The target was a RusA family crossover junction endodeoxyribonuclease from Streptomycetaceae, one of a group of enzymes that cut four-way DNA junctions. The site was a short, largely hydrophobic helix and the loops on either side of it.

Target sequence: MIWDFVIPGIPLSVNSKDAKKKQRWIEHVRSCATGKLPEDGFPLSGDVSVSVTYFHSGGTDVDIDNILKRIIDGMYPEVMDDDAQIQDVSASRREMVGASFRNPPPIILPYLVSADPFVYVTVYAAMPQEELPWIGKMKR

Starting minibinder, 70 residues: MKKSKKEKKFLASFLRFIHLLLNNNLSEEEQRQLFKVLLKELKKYKISKKIQKFFKKKFKIVKKIKKKKQ

Predicted complex (target, then binder):
Amino acid sequence: MIWDFVIPGIPLSVNSKDAKKKQRWIEHVRSCATGKLPEDGFPLSGDVSVSVTYFHSGGTDVDIDNILKRIIDGMYPEVMDDDAQIQDVSASRREMVGASFRNPPPIILPYLVSADPFVYVTVYAAMPQEELPWIGKMKR
Amino acid sequence: MKKSKKEKKFLASFLRFIHLLLNNNLSEEEQRQLFKVLLKELKKYKISKKIQKFFKKKFKIVKKIKKKKQ
Repeated sequence: MIWDFVIPGIPLSVNSKDAKKKQRWIEHVRSCATGKLPEDGFPLSGDVSVSVTYFHSGGTDVDIDNILKRIIDGMYPEVMDDDAQIQDVSASRREMVGASFRNPPPIILPYLVSADPFVYVTVYAAMPQEELPWIGKMKR
Repeated sequence: MKKSKKEKKFLASFLRFIHLLLNNNLSEEEQRQLFKVLLKELKKYKISKKIQKFFKKKFKIVKKIKKKKQ
């Protein structure tokens, strides 16, 4: 894990047609992604994997496949130079109510107590293609 | 929101806090930050001072029990 951050709130769908709401959400994401960004090592220059987890308290109408674009839009150019660097992306929904947490990231603890909805984002170095189970380097 | 609903929401937040404390090795700073979250909810929901005092006392007891287990 190279970087992680929390975005408080219910994530905006890519299908939202409100341009002001879109701009405000992306700026909110950017503020959260860059709030404590170190001066050295950013923006990331290598290929990355981005994981997005939406934590909610039940009854969500969020379609998990629709939240990625507007979160990624808030991450560049500050976290990575270009979204073309993202080789893997994943999105998950998790219900907080009735769940037990062991060794959670400290930055999410306040939201686990309040049960206010939030998104947790992690950035990893992408696995080299040749380490994938069905892809390798062509021998020359 | 009705007063009884607000008190139930606070109780739920307090129980989540206790579960986190009992299932994790939180630092003193992390515990203090989470206690501040509970205080904000007490003020937001205008929970009575008698109930506030009760939860502050319970928090002290839980910290004391956890310290003895070290």

The binder began with its first two helices against the target's L109, P110, L112 and V113. Each mutant was made from the best design so far, called the working design, and compared with it. All structures and binding outcomes here were computed, not measured.

## Mutant 1: R16I

In the binder's first helix, R16 lay against target V113 and hydrogen-bonded to the backbone of L112 and V113. Swapping it for isoleucine left predicted binding about the same, and the swap was dropped. I16 rested on target M96 and L112, while binder K9 reached S114, A115 and D116. These additions may have offset the lost hydrogen bonds and reduced contact with target L109.

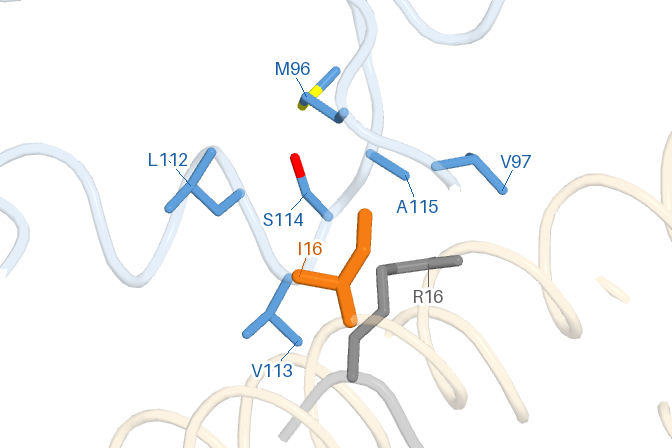
R16I near target M96, L112 and V113, with the old side chain gray, the new one orange and target residues blue. Throughout, dashed lines are the polar contacts of just the one model drawn; a bond that most other predictions lack is treated as absent in the text.

## Mutant 2: H19D

One turn along the same helix, H19 had no lasting contact with the target. Aspartate brought a predicted gain and entered the working design. D19 hydrogen-bonded to target S100 and the backbone of F101, and binder R16 picked up the backbone of M96 and A99. A short hydrogen-bond acceptor seemed well suited to this loop.

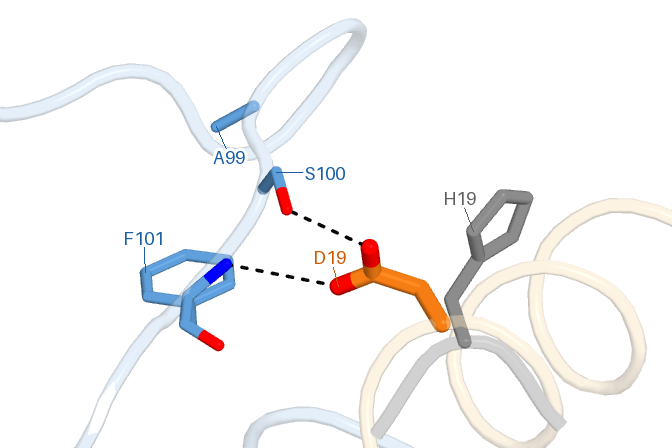
H19D beside target A99, S100 and F101.

## Mutant 3: N24D/L34V/E41K

The binder's loop residue N24 hydrogen-bonded to the backbone of target F101 and N103. In the second helix, L34 covered target L109, P110 and V113, and E41 touched S114 near the like-charged D116. The mutant scored far below the working design, with no reliable placement on the target. Losing asparagine's hydrogen-bond donor or shortening the leucine might have mattered, but the swaps could not be judged separately.

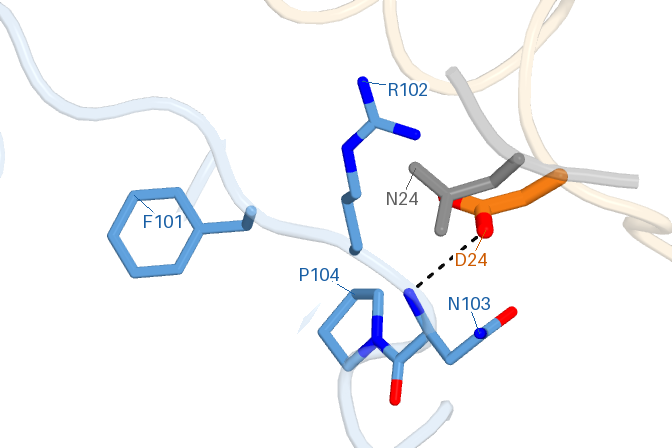
N24D with the target loop from F101 to P104.

## Mutant 4: N25P

N25, also in the binder's loop, made no consistent target contact. With proline there, predicted binding was essentially unchanged, and asparagine stayed. P25 only grazed target N103, suggesting that the loop could accept a rigid residue but had little to gain from it.

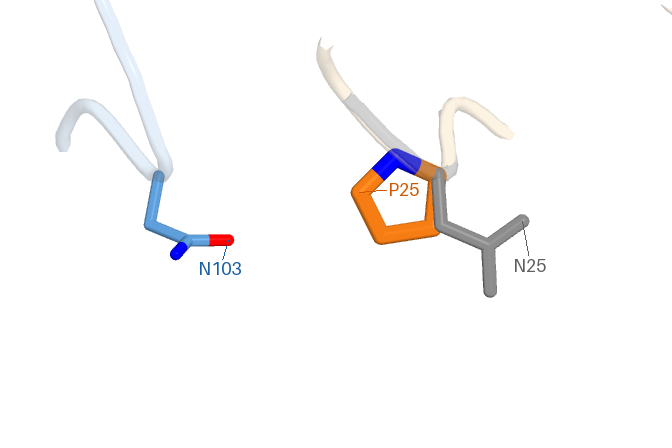
N25P next to target N103.

## Mutant 5: D19R/E30I/E41A

Binder D19 held target S100 and F101, E30 leaned on L109, and E41 sat against S114. Replacing all three produced a large predicted loss. The binder shifted, with I30 meeting target N103, P106 and L109, while R19 and A41 made no sustained contact. Losing the aspartate's hydrogen bonds was a plausible cause, though the other swaps may have contributed.

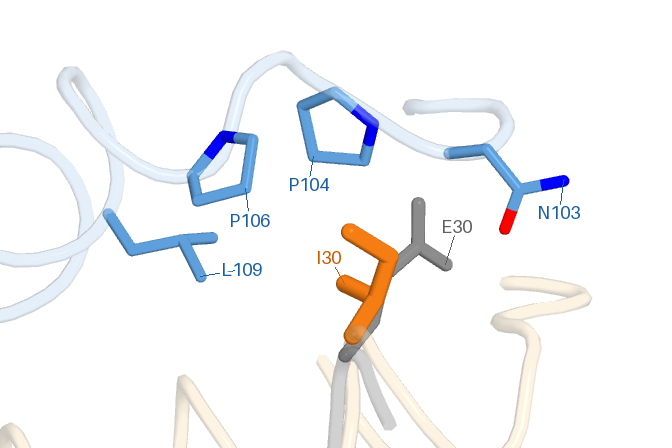
E30I near target N103, P106 and L109, with the old binder laid onto the new pose.

## Mutant 6: S13V/F17G/K44G

Binder S13 hydrogen-bonded to the backbone of target V113, F17 pressed against that valine, and K44 formed a salt bridge with target D116. Predicted binding was far weaker after these swaps, and no convincing complex emerged. Together they removed a hydroxyl, an aromatic ring and a charge, and the glycines may also have loosened both helices.

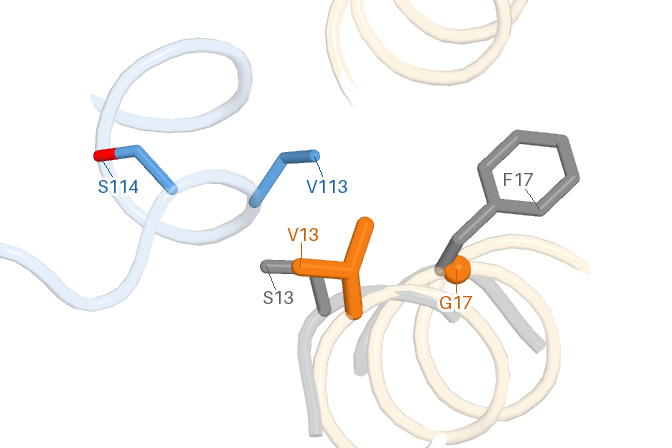
S13V/F17G beside target V113 and S114.

## Mutant 7: L34Y

Binder L34, nestled against target L109, P110 and V113, became tyrosine. This mutant was predicted to bind much more weakly, and its position on the target was uncertain. A bulky ring with a polar tip probably fitted poorly into the hydrophobic space between the helices.

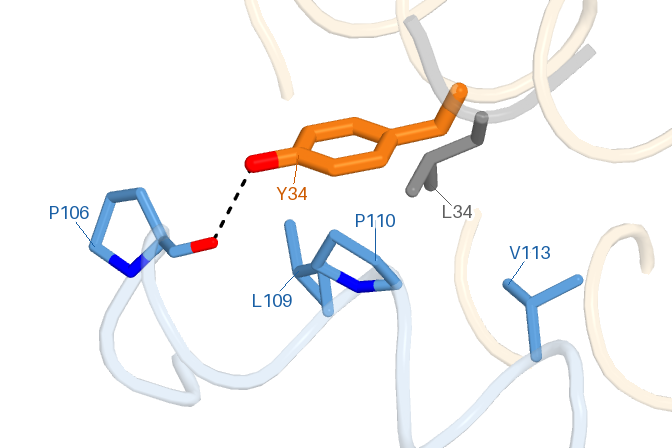
L34Y among target P106, L109, P110 and V113.

## Mutant 8: A12D

A12, in the binder's first helix, had no regular partner on the target. The aspartate mutant scored above the working design and replaced it. D12 touched target V97 and hydrogen-bonded to the backbone of G98, while binder R16 and E41 gained hydrogen bonds to target S114. The longer side chain likely helped by reaching more of the target loop.

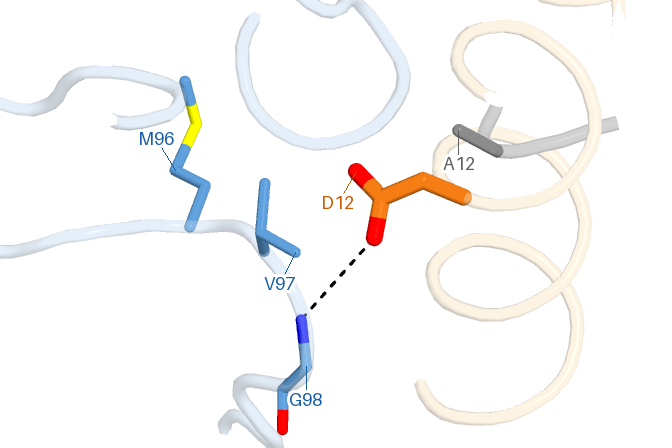
A12D alongside target M96, V97 and G98.

## Mutant 9: K9N

The binder's K9 rested against target A115. Shortening it to asparagine gave a predicted loss, so lysine remained. N9 no longer kept contact with the target, and the hydrogen bonds from binder R16 and E41 to target S114 disappeared. Lysine's reach may have steadied this edge of the interface.

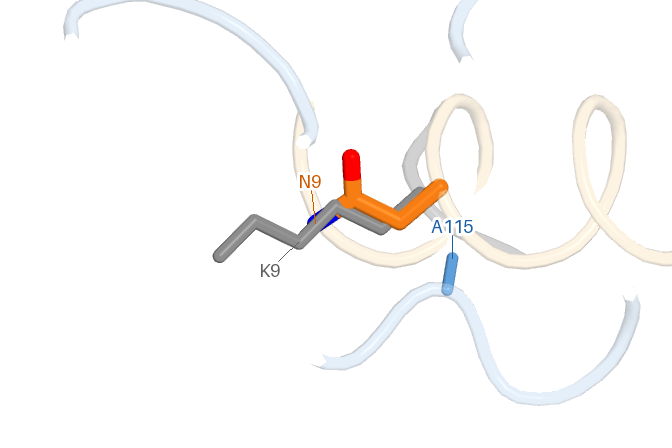
K9N near target A115.

## Mutant 10: D19S

In the working design, D19 hydrogen-bonded to target S100 and F101 and also formed a salt bridge with R102. Predicted binding was weaker with serine. S19 merely brushed target S100, and binder D12 and R16 lost their contacts with V97 and M96. Like histidine and arginine before it, serine apparently lacked the right combination of length and charge for this loop.

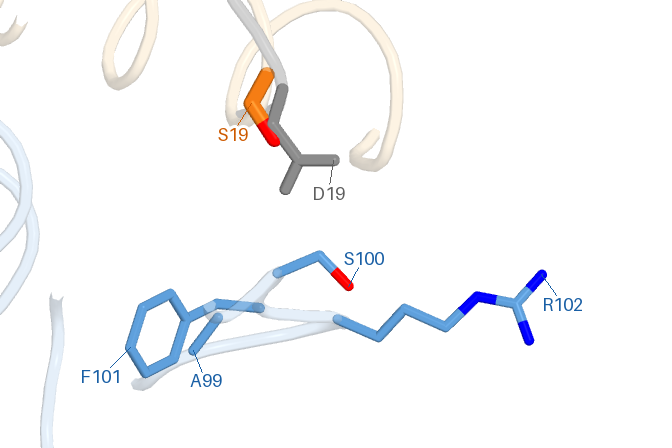
D19S with target A99, S100, F101 and R102.

## Mutant 11: R16I/L34I/E41K

Binder R16 now hydrogen-bonded to the backbone of target M96, L112 and S114. L34 touched target L109 and V113, and E41 hydrogen-bonded to S114 close to the negative D116. The triple mutant was predicted to bind more tightly, and all three swaps were carried forward.

I16 settled on target M96, L112 and V113, and I34 kept leucine's partners. K41 bonded to the backbone of target S114 and formed a salt bridge with D116, which binder K44 gave up. Turning repulsion into attraction was an appealing explanation, especially as R16I alone had been neutral earlier. However, E41K was never tested alone and had also been part of the large predicted loss in mutant 3.

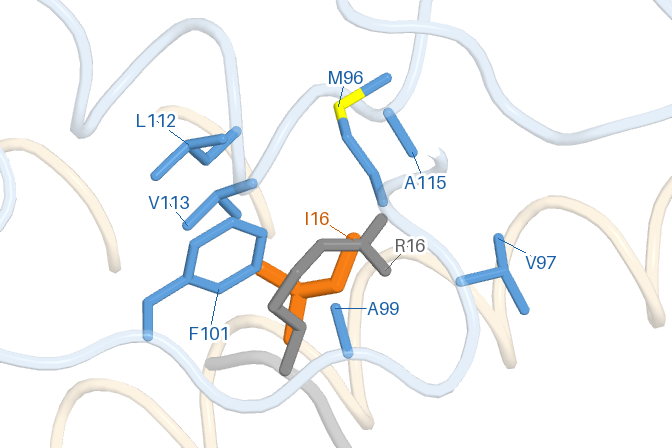
R16I among target M96, F101, L112 and V113.

## Mutant 12: V37A

V37, in the binder's second helix, contacted target P110, V113 and S114. Trimmed to alanine, it scored about level with the working design, which kept valine. A37 still reached target P110 and V113, so the extra bulk seemed to matter little.

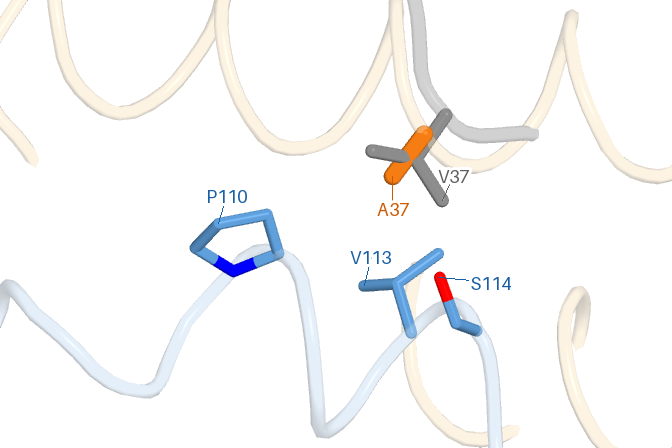
V37A facing target P110, V113 and S114.

## Mutant 13: I47P

I47 lay in the loop after the binder's second helix, without a stable target contact. Predicted binding was stronger with proline, and the swap was kept. P47 also stayed off the target, although binder K41 gained a hydrogen bond to the side chain of target S114. The contacts at position 47 did not explain the gain; proline may have stiffened the loop.

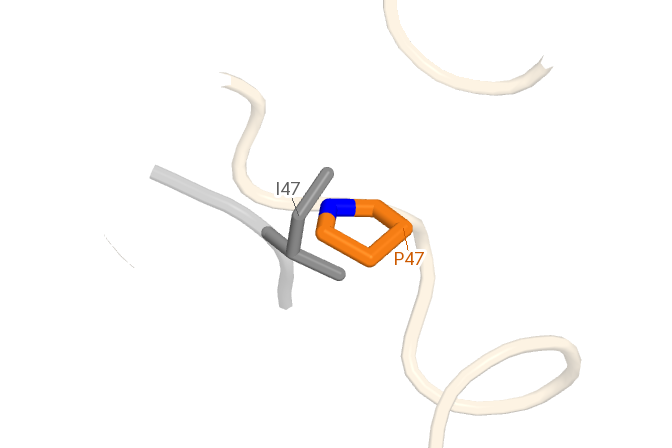
I47P, with no target residue close enough to draw.

## Mutant 14: I34D

The binder's I34 sat against target L109 and V113. A large predicted loss followed its swap to aspartate, and the model found no dependable binding arrangement. Burying a charge against these nonpolar side chains was probably too costly.

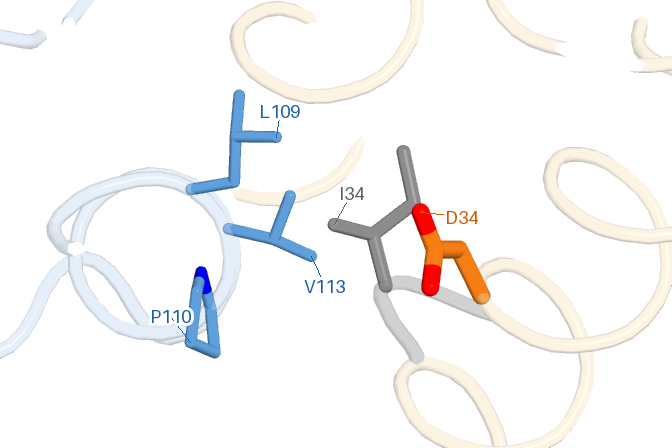
I34D laid onto the earlier design's pose, near target L109, P110 and V113.

## Mutant 15: E7D

Near the start of the binder's first helix, E7 had no persistent target contact. Aspartate made no appreciable difference to predicted binding and was not adopted. D7 kept the same charge and likewise found no partner, which probably explained the tie.

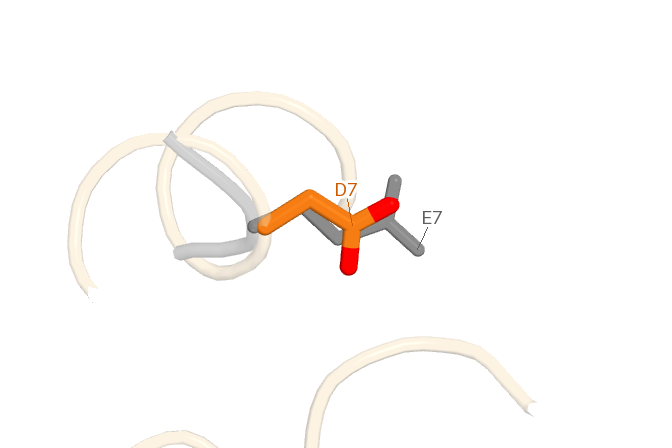
E7D, with no target residue within drawing range.

## Mutant 16: I16Y/N23Q/K41H

Binder I16 lay on target M96, L112 and V113, N23 hydrogen-bonded to S100, and K41 engaged S114 and D116. This combination scored far below the working design and could not be placed with confidence. Tyrosine may have crowded its site, glutamine may have overshot its partner, and mostly neutral histidine may have lost the salt bridge. No one swap could be singled out.

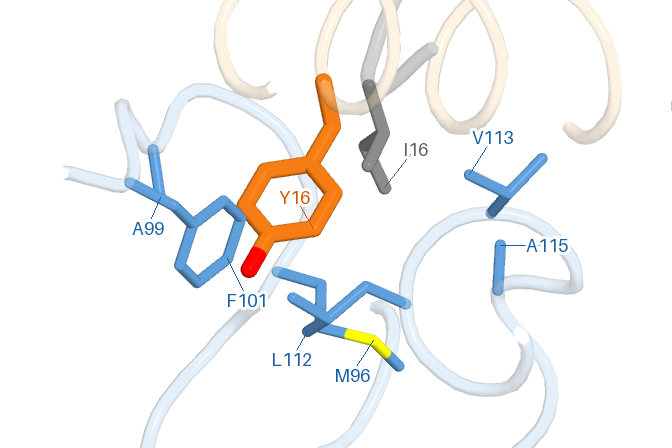
I16Y laid onto the earlier design's pose, among target M96, F101, L112 and V113.

## Mutant 17: Q33E

Q33, in the binder's second helix, leaned against target P110. Predicted binding held roughly steady with glutamate, and the working design stayed as it was. E33 touched the same proline, suggesting that this contact depended little on charge.

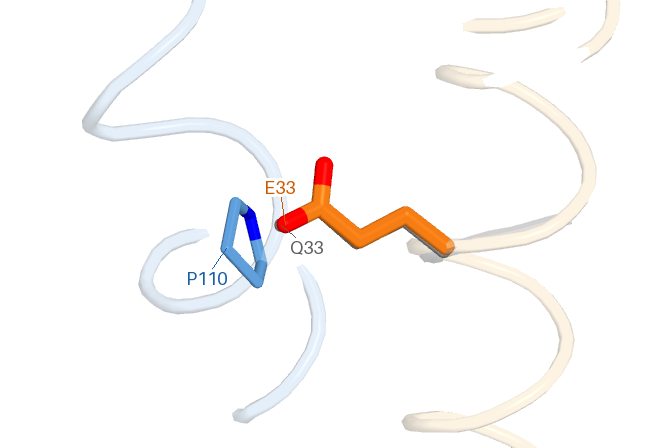
Q33E beside target P110.

## Mutant 18: N25P/K40E/K63M

These swaps fell in the binder's loop, second helix and third helix, all at positions without regular target contact. There was no clear predicted gain or loss, and none was retained. P25 again skimmed target N103, while E40 and M63 stayed off the interface, presumably leaving it undisturbed.

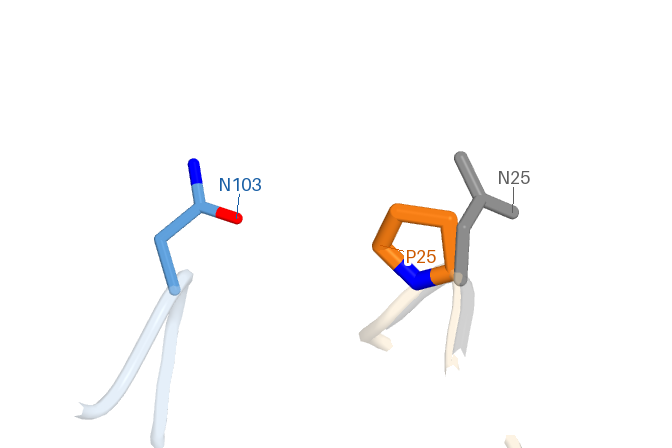
N25P shown with target N103.

## What the target wants

The best design was mutant 13, carrying A12D/R16I/H19D/L34I/E41K/I47P. It scored far above the start, and its interface was modeled with confidence.

Final sequence: MKKSKKEKKFLDSFLIFIDLLLNNNLSEEEQRQIFKVLLKKLKKYKPSKKIQKFFKKKFKIVKKIKKKKQ

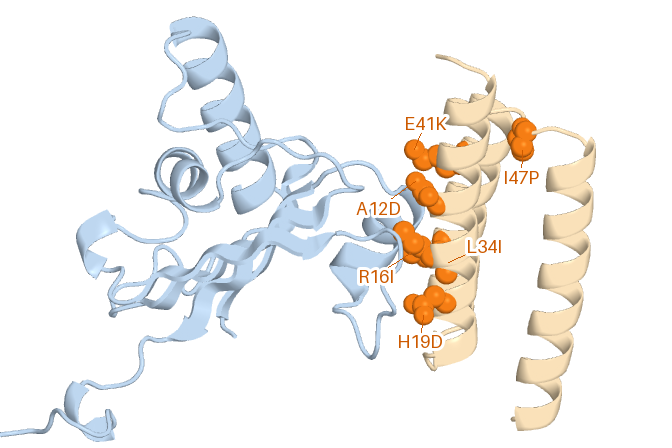
The final complex, with the target pale blue, the binder pale orange and side chains that differ from the start as orange spheres.

The predictions favored a hydrophobic center, with binder I16, F17, L20, I34 and V37 covering the target helix around L109, P110, L112 and V113. Position 34 suited leucine or isoleucine, whereas 37 tolerated alanine and 16 accepted arginine as well as isoleucine.

Around that center, they favored polar side chains matched to the target loops. Aspartate at binder position 19, bonding to target S100 and F101, had the clearest support. Aspartate at 12 helped near target V97, and lysine at 9 was preferred to asparagine. Binder S13, N23 and N24 supplied further hydrogen bonds, and K41 complemented target D116, though none of these was tested alone. Away from the interface, proline was favored at 47.

The predictions argued against tyrosine or aspartate at binder position 34 and against giving up D19. With less certainty, because those swaps came in groups, they also discouraged glycine in the contacting helices and a bulky ring at 16.